# Mutating a nanobody against a cyanobacterial DUF6883 protein

The target was a DUF6883 domain-containing protein from Cyanophyceae.

Target sequence: MKLSTDVIIPDAKINQYLLLYREQDDKSKFLAQGGFTQDNSEQLKQAILELIQTEEAIEDSSNQYGIFYRVEGNLKGINRNLAVVTIWLERAIDKKIQFITLKPKKEKKS

Starting nanobody, numbered sequentially along the chain: DVQLVESGGGLVQPGGSLRLSCAASGFTFSTYAMGWFRQAPGKEREFIGAISGSGSSAFYAISEKGRFTISRDNSKNTLYLQMNSLRPEDTAVYYCAKGPDSTPTVEYDADYWGQGTLVTVSS

The two are predicted to dock like this:
Amino acid sequence: MKLSTDVIIPDAKINQYLLLYREQDDKSKFLAQGGFTQDNSEQLKQAILELIQTEEAIEDSSNQYGIFYRVEGNLKGINRNLAVVTIWLERAIDKKIQFITLKPKKEKKS
Amino acid sequence: DVQLVESGGGLVQPGGSLRLSCAASGFTFSTYAMGWFRQAPGKEREFIGAISGSGSSAFYAISEKGRFTISRDNSKNTLYLQMNSLRPEDTAVYYCAKGPDSTPTVEYDADYWGQGTLVTVSS
Repeated sequence: MKLSTDVIIPDAKINQYLLLYREQDDKSKFLAQGGFTQDNSEQLKQAILELIQTEEAIEDSSNQYGIFYRVEGNLKGINRNLAVVTIWLERAIDKKIQFITLKPKKEKKS
Repeated sequence: DVQLVESGGGLVQPGGSLRLSCAASGFTFSTYAMGWFRQAPGKEREFIGAISGSGSSAFYAISEKGRFTISRDNSKNTLYLQMNSLRPEDTAVYYCAKGPDSTPTVEYDADYWGQGTLVTVSS
């Protein structure tokens, strides 16, 4: 199944989490390879929305807060595409779908 | 600056109990979900459980079978892990972790980690 595009992607998740450099578990250098920086953060949000329009969502886990879905695919970057895994929460309380995180799709090299 | 400092680790006999603490600073503690992880030598880091920002709800990885309890005291900016009925396989470095908001999704989106405290369970 595919997620609806009527989803919540908090601006702080984009700017203060994904695109902010961290010493550990940094995602900003990876995203910069696709041309995403804090200066064009809206383009990252739109690329995430395009990803869920084209790729299937797979239930990953569930708990009392809701159902977690993963959506894998190519994040359409400004200068190149990035292979990613995104995690989403369908919230038990109101059934709204919220973006949780994005990470590089790990390569076993093929 | 976000800081998380775990304490309370040490040597304990099988069947014993231990309470770990995580002192938090550099952020408004009560507005963020927190979690506990552990890493045994030679193994991947393992999620233990998470607790909401208010402390009103906690949940645990299936493997914990009711021996561990997560709590927090928001007036003291402190997260706790009560461990009972300890076994040698619980030997690990225990880490507290902060989520980016009050939703207890720390298993997926933890953004800051402590340096860890060692728990050794051995007779």

All structures and binding outcomes here came from computer predictions, not measurements.

## CDR3 positions 108 and 109

The first design, A58T+Y108T+D109W, scored far below the starting nanobody, which served as the template. In the template's CDR3, Y108 hydrogen-bonded to target D60 and S61 and lay against target F68 and I87. Its neighbour D109 formed a salt bridge with target K13 and touched target I100, while A58 in CDR2 only grazed target Q64. The mutant could not be placed reliably on the target, and any of its mutations might have contributed.

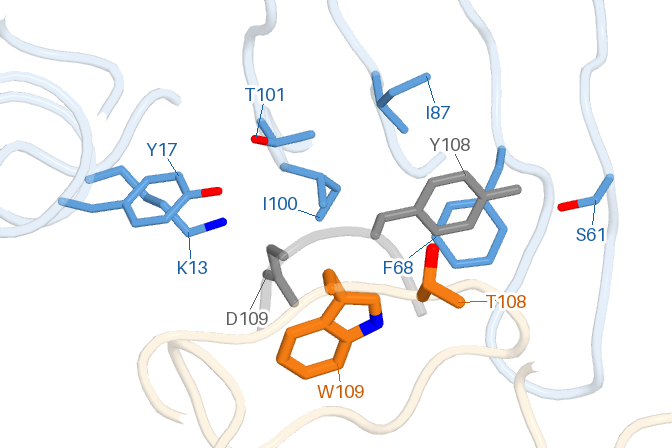
Y108T and D109W laid onto the template's pose, with old side chains in gray, new ones in orange and target residues, including K13, F68 and I87, in blue. In every panel, a dashed line is a polar contact in that particular model; only those that persist from model to model count as bonds in the text.

Y108M alone gave a much lower predicted affinity, with no dependable binding pose. Methionine is hydrophobic, but it has neither a hydroxyl for target D60 and S61 nor a flat ring to set against F68 and I87. This patch of the target's strands seemed to need at least one of those features of tyrosine.

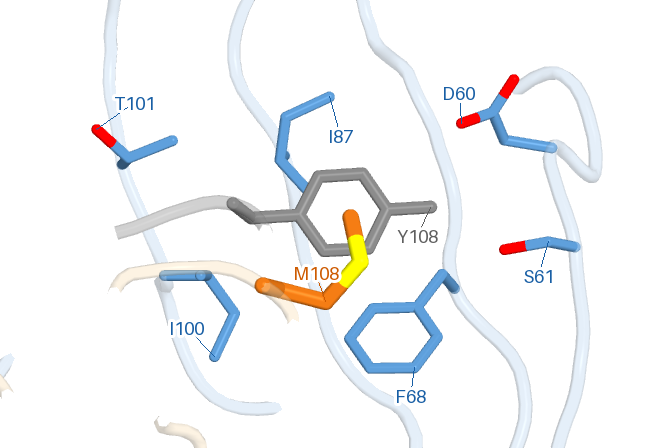
Y108M beside target D60, S61, F68 and I87.

S57G+F59M+D109F was a poorer predicted binder than the template. Glycine gave up the hydrogen bond from binder S57 to target Y65, while methionine at 59 kept the contact with target N63. Phenylalanine at 109 leaned on target Y17 but could not pair with the charge of K13, and binder T105 also lost touch with target I100. The new aromatic contact apparently did not make up for these losses.

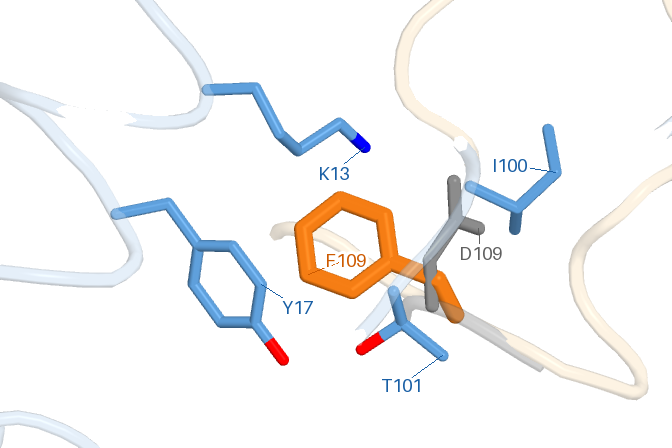
D109F among target K13, Y17, I100 and T101.

## Along the CDR3 loop

T103M raised the predicted affinity and became the new template. The threonine had only brushed target L89, whereas the longer methionine also reached toward R91 and Q98, though all of these contacts were light. Packing appeared elsewhere too, between binder S57 and target Y65, binder P100 and target Y17, and binder D111 and target R22. The benefit may therefore have come partly from a closer fit of the surrounding interface.

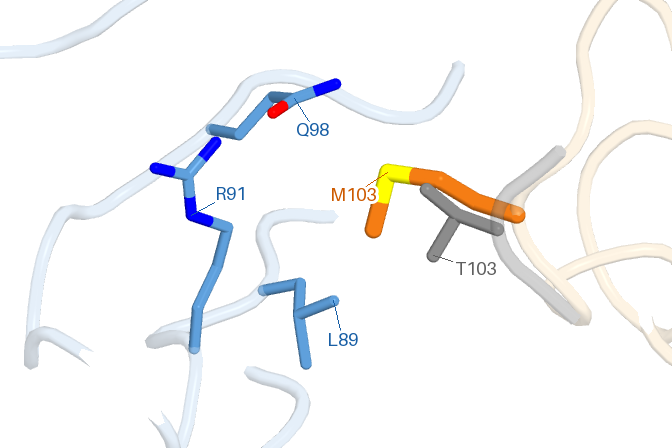
T103M near target L89, R91 and Q98.

With A110N, the modelled interface deteriorated sharply. The binder's alanine had made only glancing contact with target D25, yet replacing it left no convincing pose. So faint a contact did not explain the result. The larger, polar asparagine may have crowded the site or altered the loop between binder D109 and D111.

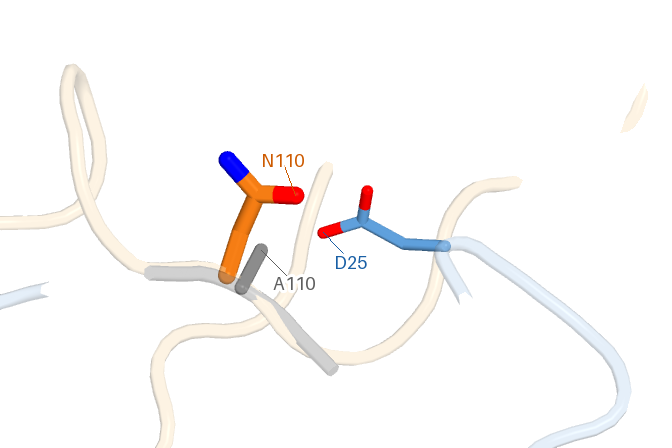
A110N next to target D25.

A58S+Y108S+D111Y scored far below the template. Serine at 108 was presumably too short to span the surface that tyrosine had covered. Binder D111 had rested against target Y17 and R22 and formed a salt bridge with the arginine, which a neutral tyrosine cannot do. No reliable complex emerged, and the effect of the small change at 58 could not be separated out.

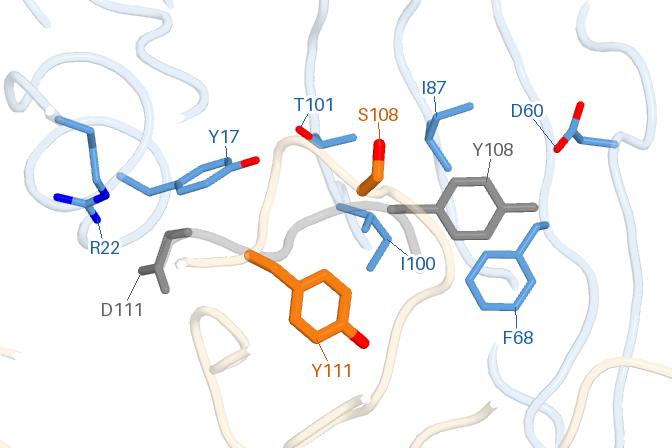
Y108S and D111Y laid onto the template's pose, near target Y17, R22, D60 and F68.

Predicted affinity was also much lower for P100Q+Y108M+D111W. This design repeated a mutation that had been damaging alone, removed the negative charge facing target R22, and replaced a proline that had sat against target Y17. Its position on the target was uncertain, and Y108M could have been enough to account for that.

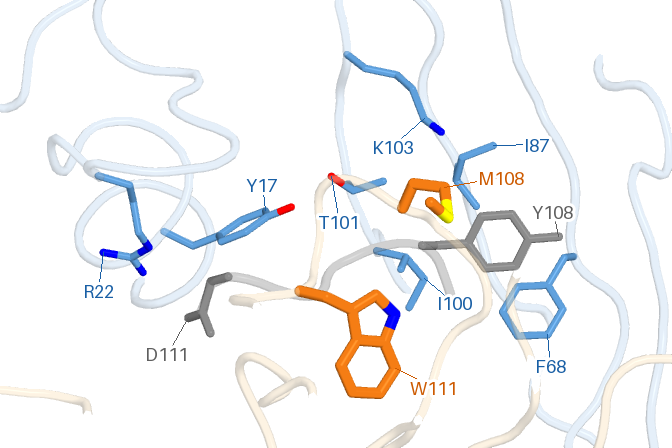
Y108M and D111W overlaid on the template's pose, with target Y17, R22, F68 and I87.

## CDR2 and the middle of CDR3

T31N+F59Y+T105S was a better predicted binder, and all three mutations joined T103M in the template. Position 31 in CDR1 had no consistent contact with the target before or after. Tyrosine at 59 lay against target N63 and Y65 just as phenylalanine had, and serine at 105 kept threonine's contacts with target F68 and I100. These were conservative changes at the interface, adding a hydroxyl and removing a methyl group. The unchanged contacts did not reveal which mutation helped, or why.

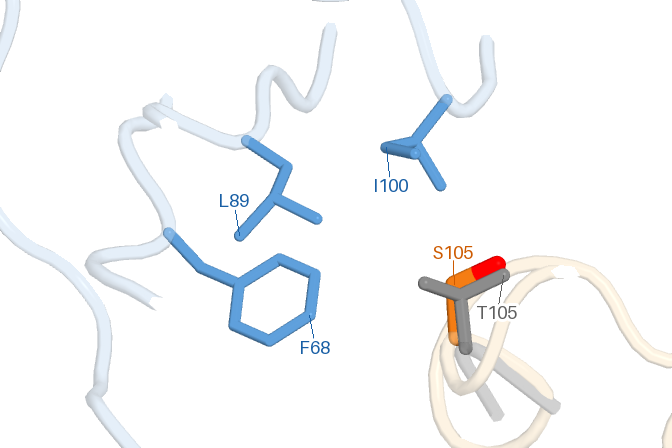
T105S beside target F68, L89 and I100.

A58T on its own scored below the new template. Binder residue 58 hydrogen-bonded to target Q64 through its backbone with either side chain, so the contacts offered no explanation. One possibility was that the branched threonine fitted less comfortably within CDR2.

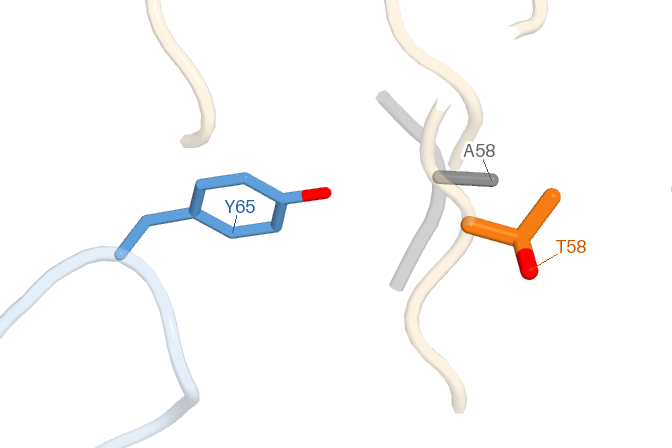
A58T with target Y65.

P104S+S105Y+D111Y was expected to reduce affinity greatly. In the template, P104 rested on target Y65 and the small S105 sat against target F68 and I100. The mutations exchanged a rigid proline for a more flexible residue, added a bulky ring beside it and removed the charge that paired with target R22. Any of these could explain why no trustworthy pose was found.

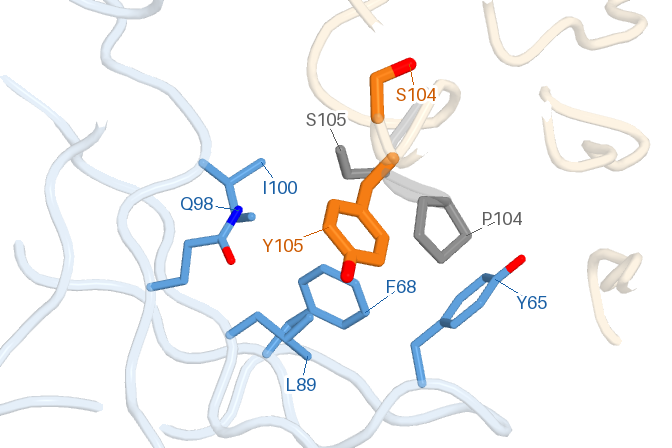
S105Y and P104S near target Y65, F68, L89 and I100.

S57Y+S105W+D109S likewise gave a far poorer predicted binder. Binder S57 had both hydrogen-bonded to and packed against target Y65, and D109 had supplied the salt bridge to target K13. With two small serines turned into large aromatics and that charge gone, the nanobody had no well-defined place on the target. Crowding at 105 was a plausible link to the previous design, although neither tested it alone.

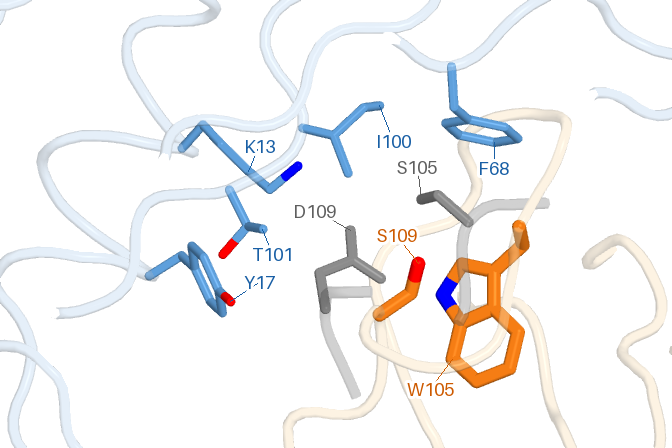
D109S and S105W laid onto the template's pose, with target K13, Y17, F68 and I100.

## The patch around target K13, Y17 and R22

The modelled interface deteriorated badly with P100I+P104Y+D109F. Binder P100 had been nestled against target K13 and Y17, and P104 against target Y65. An earlier design containing D109F had still adopted a clear pose, whereas this one did not. That hinted that the prolines helped hold CDR3 in shape, though the two designs differed in other ways as well.

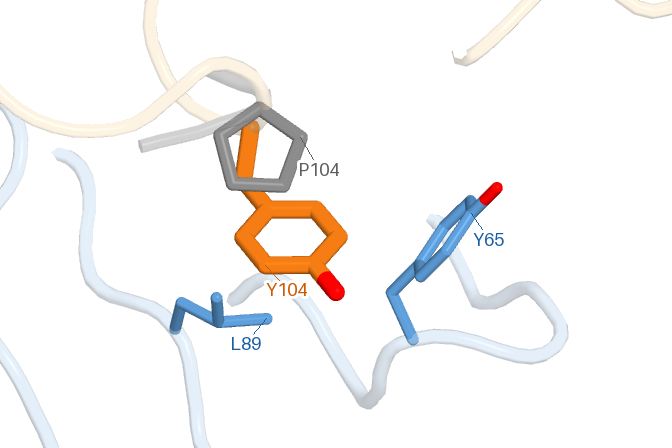
P104Y beside target Y65 and L89.

P100L+Y108S+D111L fell far below the template in predicted affinity. Leucines could in principle offer hydrophobic surface to target Y17, but they reproduce neither proline's backbone constraint nor aspartate's attraction to target R22. The ring at binder position 108 was missing too, and the complex could not be modelled with confidence.

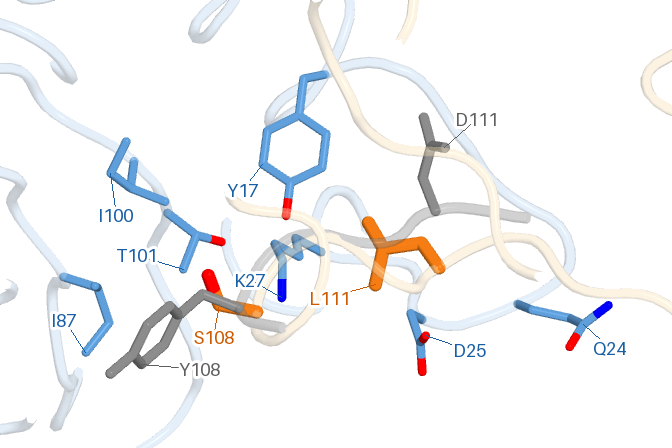
Y108S and D111L superimposed on the template's pose, with target Y17, D25, I87 and I100.

Y108I+A110H+D111Q was a much poorer predicted binder. Isoleucine kept position 108 hydrophobic, but its side chain could not hydrogen-bond to target D60 or S61. Histidine added bulk where alanine had skimmed target D25, and glutamine offered target R22 polarity without charge. The resulting pose was too uncertain to show which change mattered most.

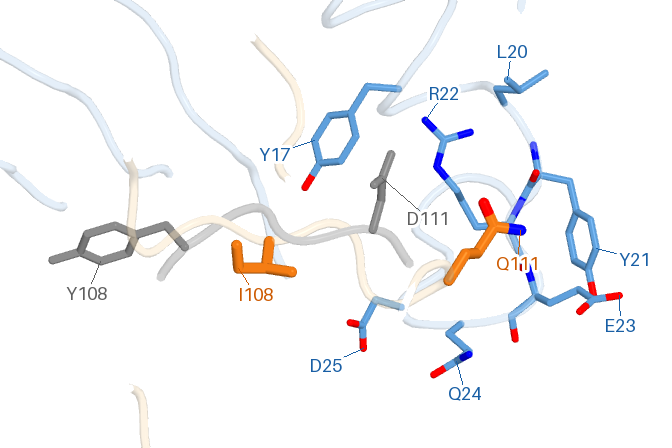
Y108I and D111Q laid onto the template's pose, near target Y17, R22, Q24 and D25.

For Y108Q+D109Q+A110R, predicted affinity dropped steeply. An arginine near target D25 might look like an opportunity for a salt bridge, but no credible pose emerged to support one. The two glutamines, though able to hydrogen-bond, lacked the ring that had met target F68 and I87 and the charge that had met K13.

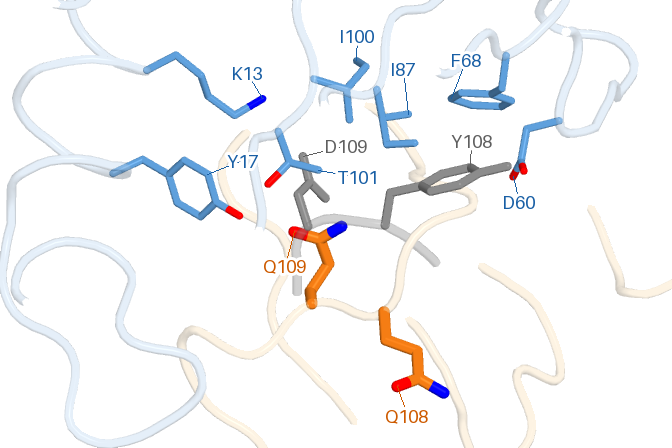
Y108Q and D109Q overlaid on the template's pose, among target K13, D60, F68 and I87.

## The rim of the interface

S52N+S102D+E107R scored above the template and replaced it. None of the three original residues had made steady contact with the target, and afterwards only R107 did so much as graze it, at S61. Elsewhere, binder D109 gained packing against target K13 and Y17, while packing was lost between binder S57 and target Y65 and between binder Y112 and target R22. Swapping a negative charge for a positive one may have suited the neighbourhood of target D60, but no mutation was tested separately, so the credit belonged to the set.

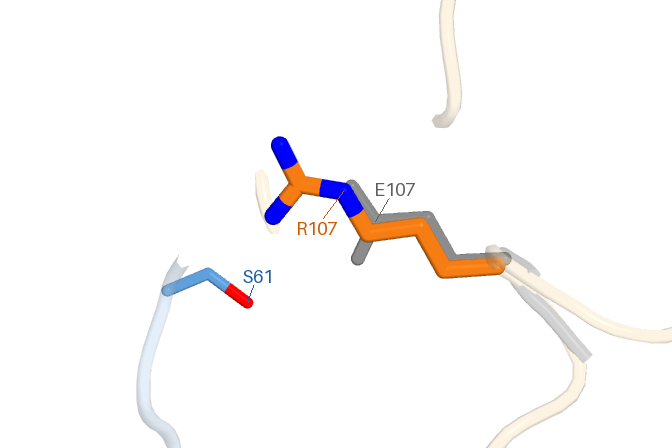
E107R near target S61.

## CDR3 prolines and position 109

Y59F+P104G+D109E gave a much lower predicted affinity than this template. Glutamate at 109 preserved the salt bridge to target K13 and the contact with Y17, but it touched target T101 and no longer packed against K13 or I100. Glycine at 104 lost proline's hold on target Y65 and L89, and the ring at 59 moved from target Y65 to N63. Binder M103 shifted from target Q98 to Y65 and L89, while binder S57 lost its hydrogen bond and P100 its contact with target Y17. Keeping the charge pair was not sufficient here, perhaps because side-chain length and loop rigidity mattered too.

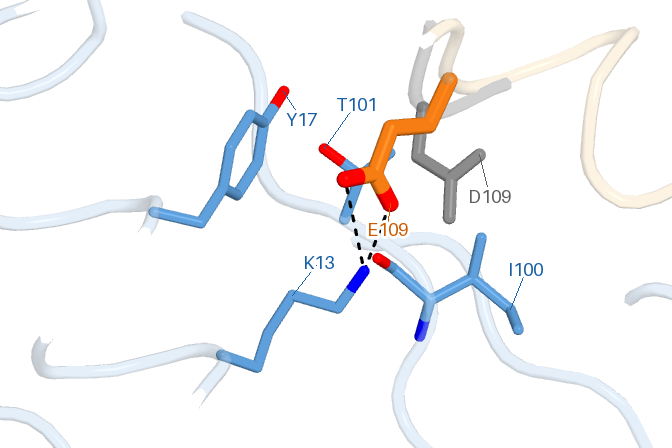
D109E among target K13, Y17, I100 and T101.

P100I+D109N+Y112D also scored far below the template. The new isoleucine touched both target K13 and Y17, and position 112 merely traded a faint contact with target R22 for one with Q24. Asparagine at 109, close to aspartate in size but neutral, lost the salt bridge and was left against target T101 alone. Binder M103, S105 and D111 each lost some packing as well. The missing charge was a likely contributor, though it was not isolated.

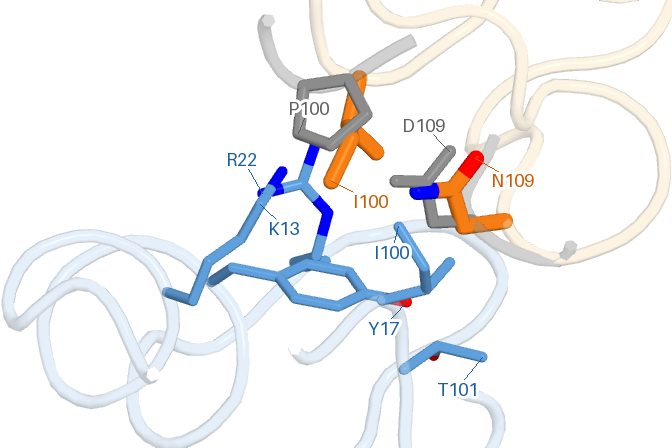
D109N and P100I with target K13, Y17, R22 and T101.

The single mutation P104M made the modelled interface deteriorate severely. Proline had packed against target Y65 and L89, whereas methionine met Y65 and F68, and the nanobody shifted on the target. New hydrogen bonds joined binder S105 to target K13 and binder D109 to target Y17, and D109 gained a salt bridge with target K27. However, binder S105 left target F68 and I100, and binder M103 left target Q98. The added polar contacts apparently could not compensate for the original fit of the loop.

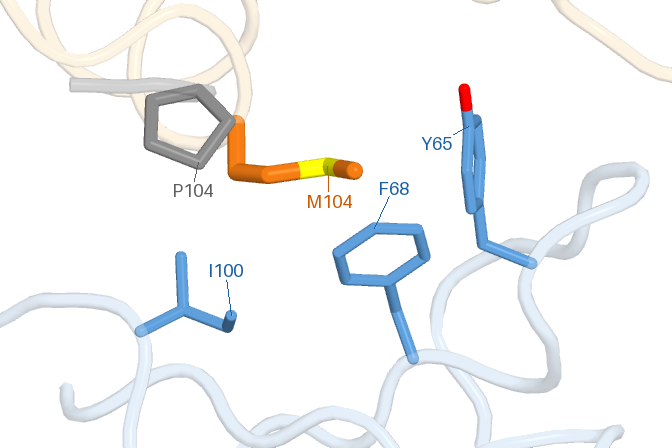
P104M with the old binder laid onto the new pose, beside target Y65, F68 and I100.

## The interface as a whole

The best design was the template carrying T31N+S52N+F59Y+S102D+T103M+T105S+E107R. It was a far better predicted binder than the starting nanobody, and its interface was modelled with confidence.

Final sequence: DVQLVESGGGLVQPGGSLRLSCAASGFTFSNYAMGWFRQAPGKEREFIGAINGSGSSAYYAISEKGRFTISRDNSKNTLYLQMNSLRPEDTAVYYCAKGPDDMPSVRYDADYWGQGTLVTVSS

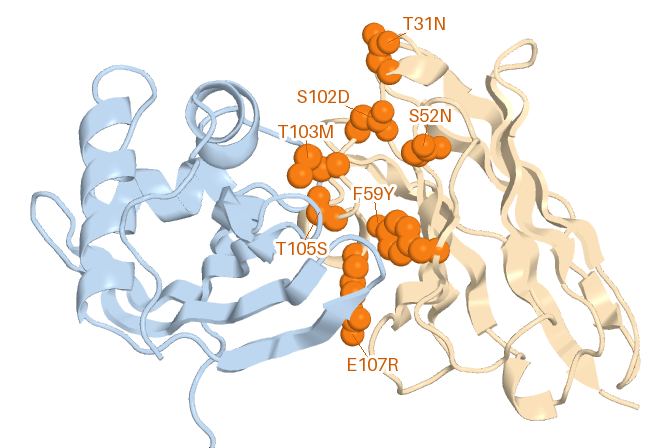
The final complex, with the target in pale blue, the nanobody in pale orange and the side chains that differ from the start as orange spheres.

The predictions favored an interface carried mainly by CDR3. They preferred tyrosine at binder position 108, where it hydrogen-bonded to target D60 and S61 while packing against F68 and I87. Every design that replaced it scored far lower, although no other aromatic was tried. They also favored aspartates at binder 109 and 111, paired with target K13 and R22 and both touching Y17. All designs that changed either aspartate lost predicted affinity, but always in the company of other mutations.

Around that core, the preferred binder had prolines at 100 and 104, with the clearer evidence for P104 against target Y65 and L89. It had methionine at 103 reaching target Q98, a small residue at 105 against target F68 and I100, and alanine at 58 and 110. Binder S57 and Y59 engaged target Y65, and framework W113, which was never varied, met target Q24 and D25.

The predictions argued against removing Y108 or the paired charges, replacing P104, or enlarging A110, and more tentatively against large aromatics at 105. Gains in predicted affinity came from designs that left the core chemistry in place and made conservative substitutions or changed residues at the rim.